The target was the ECF RNA polymerase sigma factor SigE of Rubripirellula amarantea, a member of a family that directs bacterial RNA polymerase to particular promoters. The sequence used may represent only one domain of the protein.

Target sequence: MPMNTIASLNADQFAALGNRGYSLAFQILKHRDDAADAVQDALRQFIEHQNQFQSANGSMQAYFLKIVRNRCLDLKRKRRPSCVGDHFDPGGSMGDDPSFQAAENEQQRLVRDCLDSLADDSREIIYLRDFHGLSYDEISEVLGIAKGTVMSRLHRARLQLRERFLSPLTKSESC

Starting design, a minibinder of 64 residues: MSLAELKKKIKSASSSNNSSSGRKEKIFEAYVLITILEVSDDDDDEDDDKIILKIAEWFINKLN

Modelled complex:
Amino acid sequence: MPMNTIASLNADQFAALGNRGYSLAFQILKHRDDAADAVQDALRQFIEHQNQFQSANGSMQAYFLKIVRNRCLDLKRKRRPSCVGDHFDPGGSMGDDPSFQAAENEQQRLVRDCLDSLADDSREIIYLRDFHGLSYDEISEVLGIAKGTVMSRLHRARLQLRERFLSPLTKSESC
Amino acid sequence: MSLAELKKKIKSASSSNNSSSGRKEKIFEAYVLITILEVSDDDDDEDDDKIILKIAEWFINKLN
Repeated sequence: MPMNTIASLNADQFAALGNRGYSLAFQILKHRDDAADAVQDALRQFIEHQNQFQSANGSMQAYFLKIVRNRCLDLKRKRRPSCVGDHFDPGGSMGDDPSFQAAENEQQRLVRDCLDSLADDSREIIYLRDFHGLSYDEISEVLGIAKGTVMSRLHRARLQLRERFLSPLTKSESC
Repeated sequence: MSLAELKKKIKSASSSNNSSSGRKEKIFEAYVLITILEVSDDDDDEDDDKIILKIAEWFINKLN
């Protein structure tokens, strides 16, 4: 990877980085204002320490997303005096345009509910790989785990998602 | 529709890349269904795979 300098990113690259950071923050926090705050803090930190940027894998996006994730985890810790996960409101999936919402809401709700039913780390690694398109090396940097662990956790997370998705559509599994 | 055809349509939809959040969500949901279709254990029933494939196809058709 080429050495990064103060002027290594243009405005379009900064906007793309911010947009990806916002998507990740919203996926973790499920709150628009909190996600925007986390990304703004992460961008400020990223810019202030840009000259100290060092990436083991040379991915500026993974470095930035690691900052975003750490900020989000800090916010979740401070916001959770008593309830997170089970008591999180449905989140910011407030459909603004109702013109075609009914049928899409049913199918989207099915997939979204299954994703939301996963443990936080399982859901996160699926988003990092399948929504954000990060390589296994990039995910390893963002999560701070070995690449082999990324691969095995992703495989297990996908198997869990499959089970959750099929359970209400086939036979009852409650033994 | 076959799994190969679904993957092809997902790639095409991703390349057109509008920033609509609703469209990005549908592409993601379709792709996730493809990944869990492909990750199955040895014991998975082909009827289960047909269910997943049908719903993935539904998401892809809504992108048009």

The site was largely helical, combining hydrophobic target residues such as V111, L115, F131, L161 and F165 with the charged R112, D130, R158 and R162. The binder faced it with its second and third helices. Below, all substituted positions belong to the binder, and all residues numbered above 100 to the target.

Every structure and outcome described here was computed by predictive modelling, and none was measured in an assay. Each variant was made from, and compared with, the best design up to that point, termed the reference.

## Variant 1: position 33

When L to Y at position 33 was applied, predicted binding fell sharply. L33, in the binder's second helix, had rested against target V111 and F165, whereas the tyrosine variant could not be placed reliably on the target. A rigid, hydroxyl-bearing ring probably fitted poorly between these nonpolar residues. The starting design remained the reference.

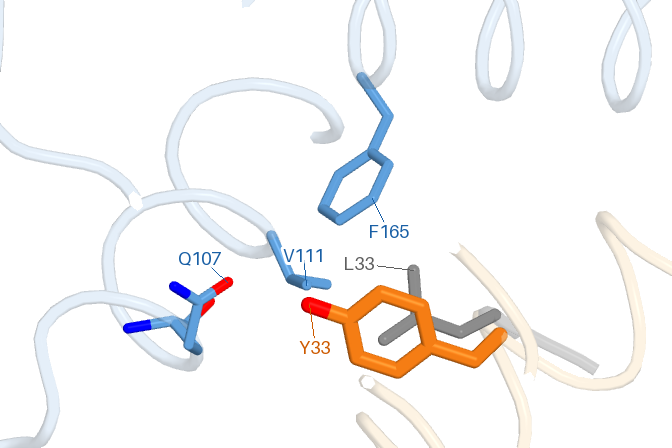
L to Y at position 33, with the old side chain in gray, the new in orange, and target Q107, V111 and F165 in blue. Dashes in these pictures mark polar contacts in a single prediction; some don't hold up in repeat predictions, and the text doesn't count them.

## Variant 2: position 33

Computationally, the binder carrying L to M at position 33 bound more favorably than the reference, and replaced it. M33 kept the contact with F165 but lost that with V111, so the contacts alone did not explain the gain. Flexible, unbranched methionine may have settled against the aromatic ring more easily than leucine or tyrosine.

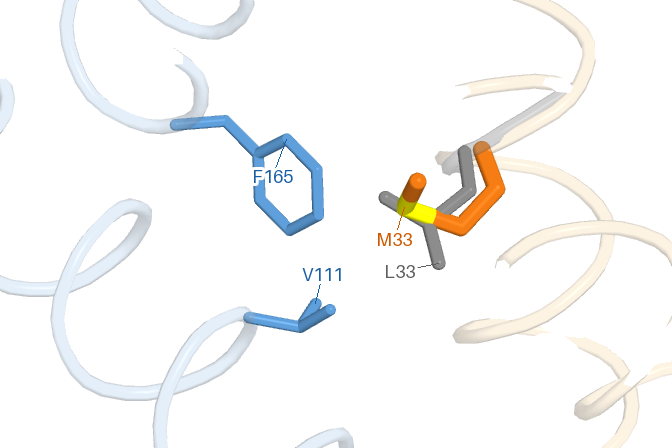
L to M at position 33, beside target V111 and F165.

## Variant 3: position 28

The variant with F to M at position 28 was predicted to associate far less readily than the reference, and was discarded. From the second helix, F28 had lain against R112, L115, I126, Y127, D130 and F131; with methionine, no dependable binding arrangement emerged. This pocket apparently needed the breadth of a ring as well as hydrophobicity.

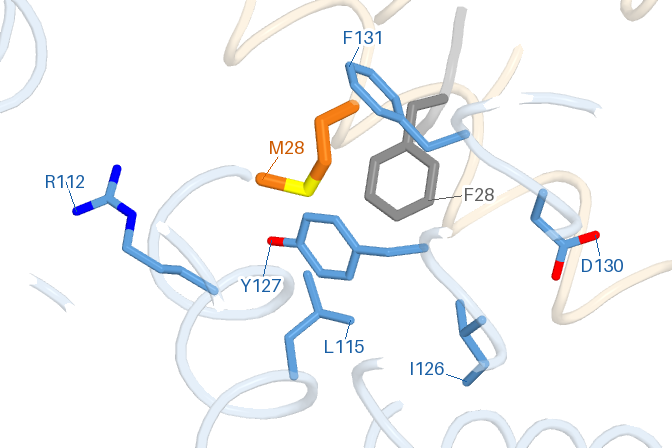
F to M at position 28, among target R112, L115, I126, Y127, D130 and F131.

## Variant 4: position 37

Introducing L to P at position 37 greatly lowered predicted binding, and the reference stood. L37 had only grazed R162, yet the variant's placement became uncertain. Proline lacks the amide hydrogen needed for helical hydrogen bonding, so the likely cause was distortion of the second helix next to binder I36, which contacted L161, R162 and F165.

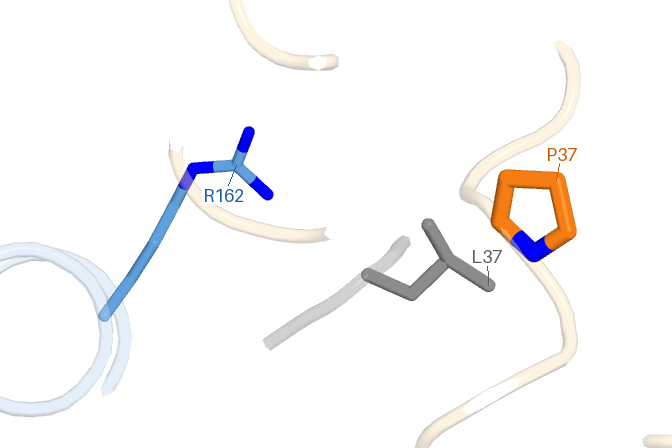
L to P at position 37 near target R162, overlaid on the earlier design's pose.

## Variant 5: position 32

Versus the reference, V to N at position 32 was predicted to bind far worse, and was not retained. V32, in the second helix, had made only glancing contact with V111, I126 and L161, and the asparagine variant yielded no trustworthy complex. Burying a polar amide among these hydrophobic residues may have cost it hydrogen bonds to water without supplying replacements.

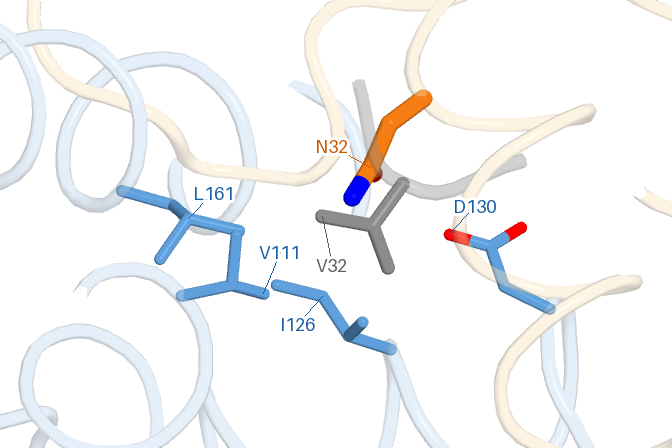
V to N at position 32, overlaid on the earlier pose with target V111, I126, D130 and L161.

## Variant 6: positions 24, 28, 29 and 36

When K to E at position 24, F to V at 28, E to Q at 29 and I to G at 36 were applied together, predicted binding dropped steeply. In the reference's second helix, K24 had touched F131, F28 had filled its pocket, E29 had bonded to Q108 and R112, and I36 had covered L161, R162 and F165. The variant had no reliable placement and was discarded. Shrinking F28 and I36 plausibly removed much hydrophobic packing, although no single cause was isolated.

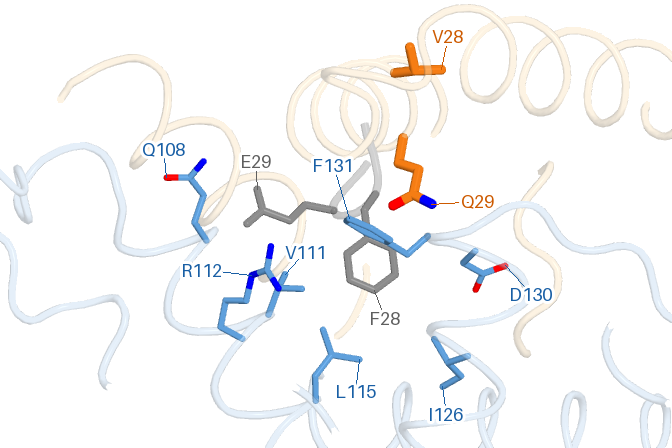
F to V at position 28 and E to Q at 29, overlaid on the earlier pose with target Q108, V111, R112, L115, I126, D130 and F131.

## Variant 7: positions 24, 48, 49 and 52

Computationally, the binder carrying K to E at position 24, D to Y at 48, D to N at 49 and I to R at 52 bound far less favorably than the reference, which was kept. In the third helix, D48 had touched L166, D49 had formed a salt bridge with R162, and I52 had lain against R162, F165 and L166. The new arrangement was too uncertain to interpret. Any relief of repulsion between binder K24 and target R20 may have been outweighed by the other changes, including an arginine placed near R162.

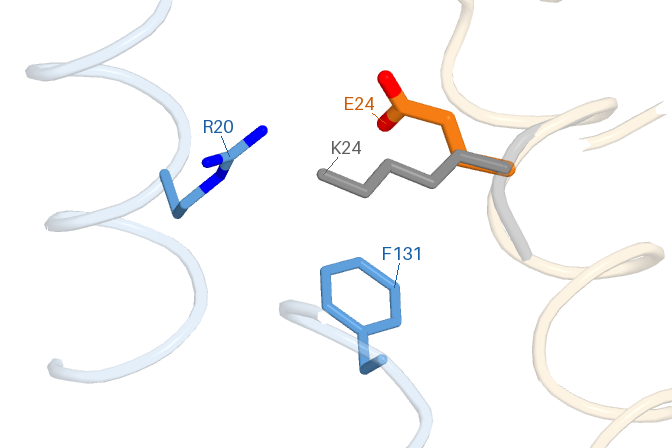
K to E at position 24, overlaid on the earlier pose with target R20 and F131.

## Variant 8: position 55

The variant with I to Y at position 55 was predicted to associate more readily, and became the reference. I55, in the third helix, had contacted Q107 and F165; tyrosine preserved both and also reached L110 and L169. Unlike position 33, this location seemed to offer room for a large ring to cover more hydrophobic surface.

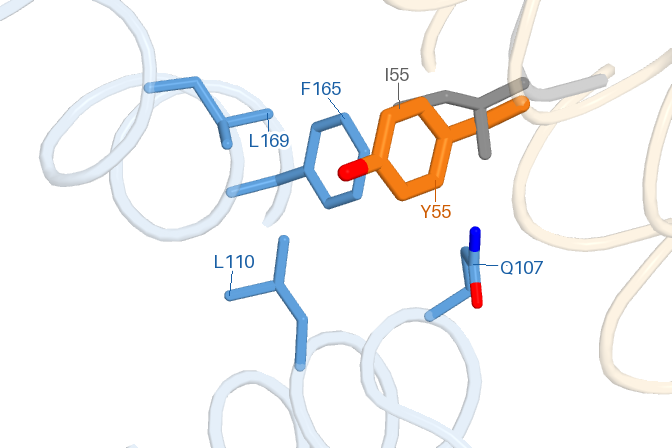
I to Y at position 55, with target Q107, L110, F165 and L169.

## Variant 9: position 29

Introducing E to D at position 29 left predicted binding essentially intact, and the reference was unchanged. The shorter acid kept the hydrogen bond to Q108 and made a salt bridge with R112, which E29 lacked in this reference, while binder D44 came against R162. These additions brought no clear benefit, perhaps because ion pairs must repay the cost of shedding water.

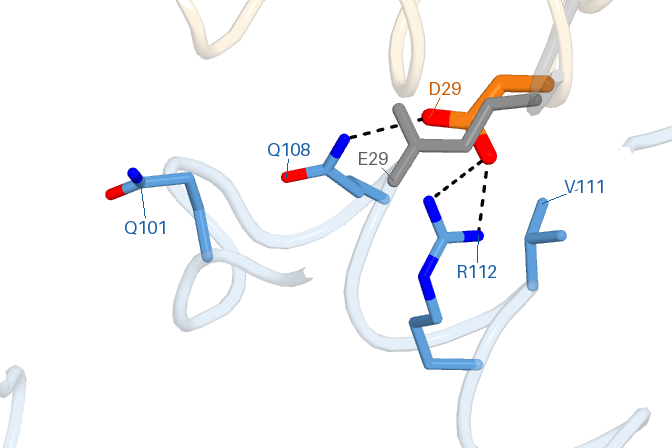
E to D at position 29, with target Q101, Q108, V111 and R112.

## Variant 10: position 48

Versus the reference, D to Q at position 48 was predicted to bind far worse, and was rejected. Both residues contacted L166, and binder V32 gained packing with L161, so the contacts did not account for the loss. Aspartate may have stabilized the start of the third helix or complemented the positive charge of nearby R162.

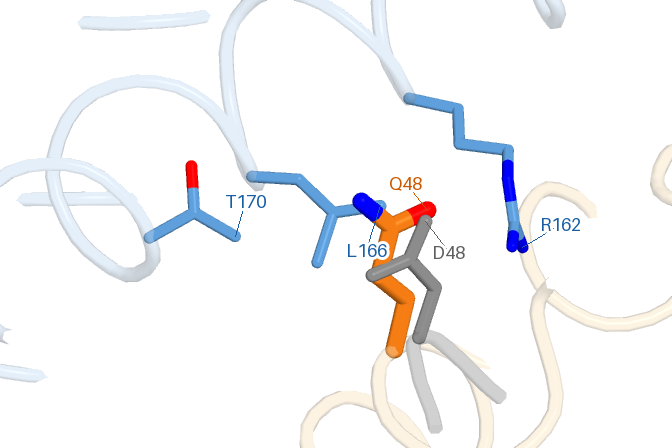
D to Q at position 48, with target R162, L166 and T170.

## Variant 11: position 35

When T to W at position 35 was applied, predicted binding went down, and threonine was retained. T35, in the second helix, had rested on R158. Tryptophan kept that contact and both packed against and hydrogen-bonded to D130, but binder Y31 lost its own contact with D130. The bulky indole may therefore have crowded its neighbor at this charged patch.

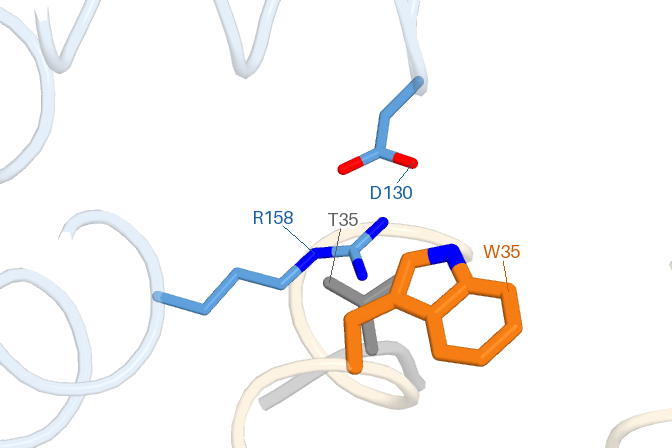
T to W at position 35, beside target D130 and R158.

## Variant 12: positions 22, 29, 44 and 62

Computationally, the binder carrying G to E at position 22, E to M at 29, D to L at 44 and K to R at 62 bound more favorably, and all four substitutions entered the reference. M29 exchanged a hydrogen bond to Q108 for packing along Q108, V111 and R112. E22, in the same helix, merely brushed A103, while loop position 44 and third-helix position 62 made no persistent contact before or after.

Elsewhere, binder M33 and Y55 gained contact with V111, binder I51 shifted from L166 to F165, and binder K24 no longer lay close to target R20. Better burial of V111 was a plausible explanation, but the gain could be credited only to the whole set.

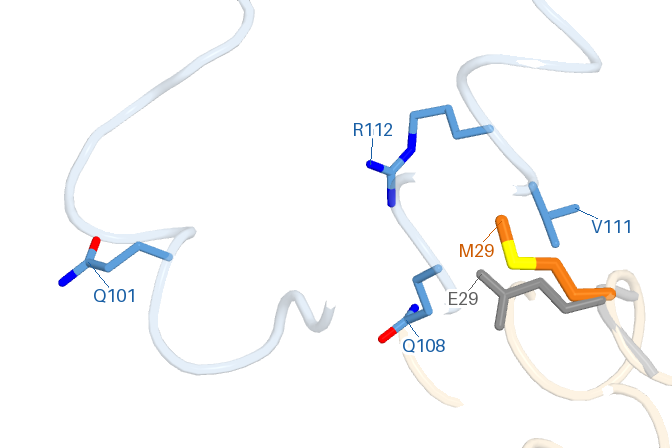
E to M at position 29, with target Q101, Q108, V111 and R112.

## Variant 13: positions 31, 39, 49 and 55

The variant combining Y to N at position 31, V to E at 39, D to E at 49 and Y to V at 55 was predicted to associate about as readily as the reference, which stayed in place. N31 traded packing on D130 for a hydrogen bond to its backbone. E39, in the second helix, kept valine's contacts with H155, R158 and L159, adding a hydrogen bond to H155 and a salt bridge with R158. Conversely, E49 lost the bridge to R162, V55 retained only F165, and binder I36 lost F165. Gains and losses may have cancelled.

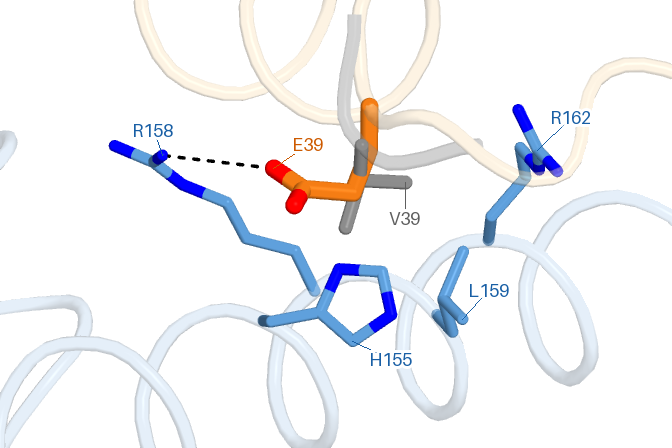
V to E at position 39, with target H155, R158, L159 and R162.

## Variant 14: position 31

Introducing Y to R at position 31 left predicted binding much the same, and was not carried forward. Arginine lay against D130, as tyrosine had, and added a hydrogen bond to its backbone. Despite the opposite charges, no salt bridge appeared, which may explain the lack of benefit.

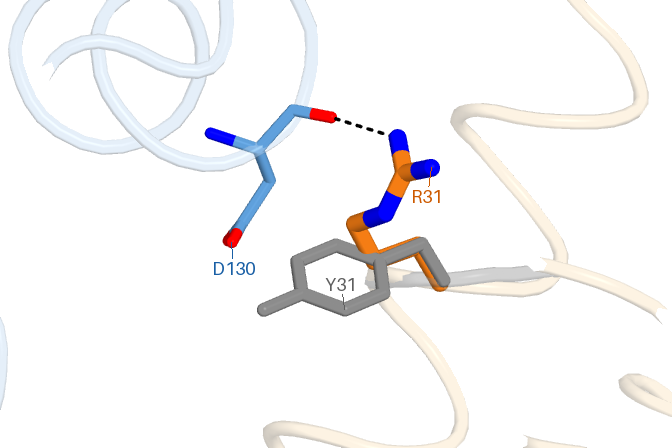
Y to R at position 31, beside target D130.

## Variant 15: position 47

Versus the reference, D to R at position 47 was predicted to bind about equally well, and was not adopted. D47, early in the third helix, had no stable target contact, and arginine scarcely reached T170. The charge reversal was probably tolerated because it lay at the margin of the interface.

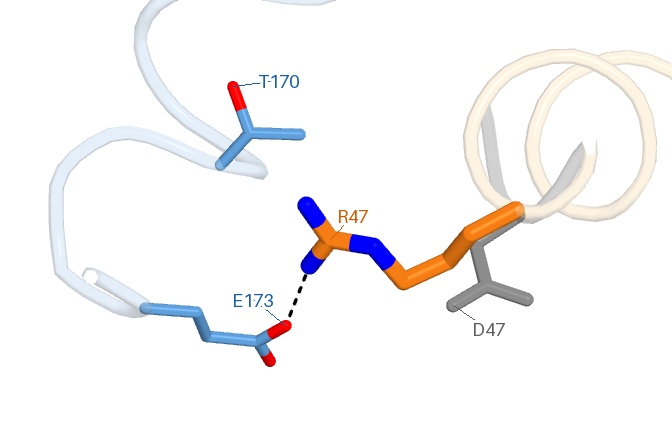
D to R at position 47, with target T170 and E173.

## Variant 16: positions 26, 33, 44 and 59

When K to R at position 26, M to I at 33, L to F at 44 and F to Q at 59 were applied, predicted binding fell far below that of the reference, which was retained. R26 loosened lysine's contact with Q108, and I33 kept V111 but lost F165. F59, in the third helix, had covered Q107, Q108 and V111, whereas Q59 only skimmed Q107 and Q108. New contacts from F44 to L159 and R162 did not compensate. Thinner packing around V111 and F165 was a likely cause, though the individual effects were not separated.

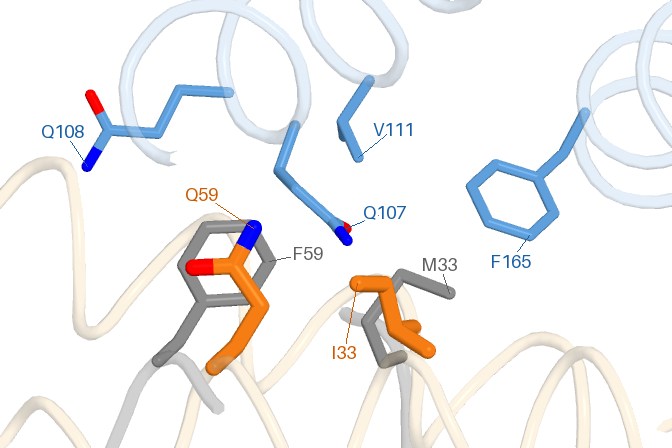
F to Q at position 59 and M to I at 33, with target Q107, Q108, V111 and F165.

## Variant 17: positions 12, 26, 35 and 36

Computationally, the binder carrying S to E at position 12, K to L at 26, T to G at 35 and I to F at 36 bound comparably to the reference, and did not replace it. Position 12, in the first helix, stayed out of contact, and L26 touched Q108 as lysine had. F36 preserved the packing with L161, R162 and F165 and the backbone hydrogen bond to R162. Positions 35 and 36 largely released R158, while binder M33 lost V111 and binder I51 and I52 lost F165. A new salt bridge from binder E38 to R158 may have helped offset these losses.

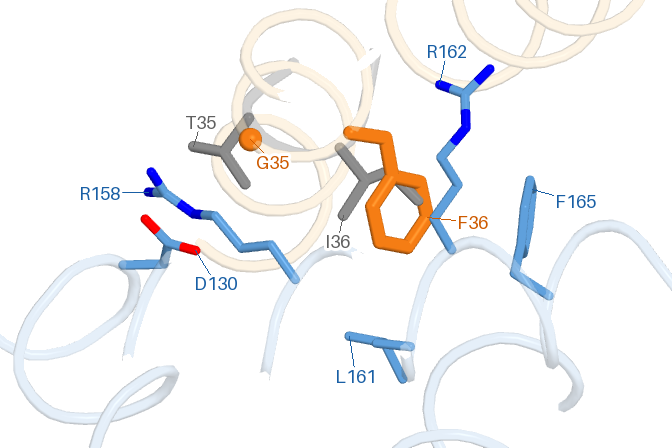
I to F at position 36 and T to G at 35, with target D130, R158, L161, R162 and F165.

## The resulting design

The best design was variant 12, which differed from the start by E22, M29, M33, L44, Y55 and R62. Its predicted binding was far better than that of the starting design, and its interface was modelled with confidence.

Final sequence: MSLAELKKKIKSASSSNNSSSERKEKIFMAYVMITILEVSDDDLDEDDDKIILKYAEWFINRLN

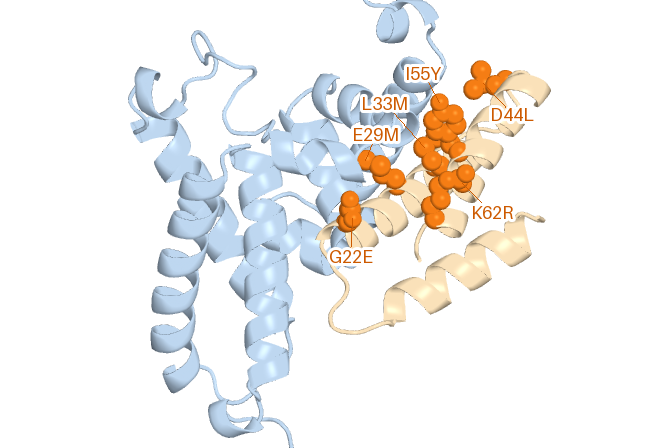
The whole final complex, with the target in pale blue, the binder in pale orange and the side chains that differ from the start as orange spheres.

The predictions favored a binder whose second and third helices presented a continuous hydrophobic face. The clearest preferences were for phenylalanine at position 28, in the pocket around target L115, Y127 and F131; flexible methionine at 33, between V111 and F165; nonpolar valine at 32; tyrosine at 55, reaching L110; and, for less evident reasons, aspartate at 48. Combined substitutions gave weaker support to methionine at 29 and substantial hydrophobic residues at 36, 52 and 59. Positions 31 and 47 accepted arginine without clear effect.

The predictions disfavored tyrosine at 33, tryptophan at 35, proline within the second helix, loss of the ring at 28, and polar replacements on the hydrophobic face. Extra hydrogen bonds and salt bridges did not by themselves improve predicted binding, whereas every retained improvement involved altered packing around target V111 or F165.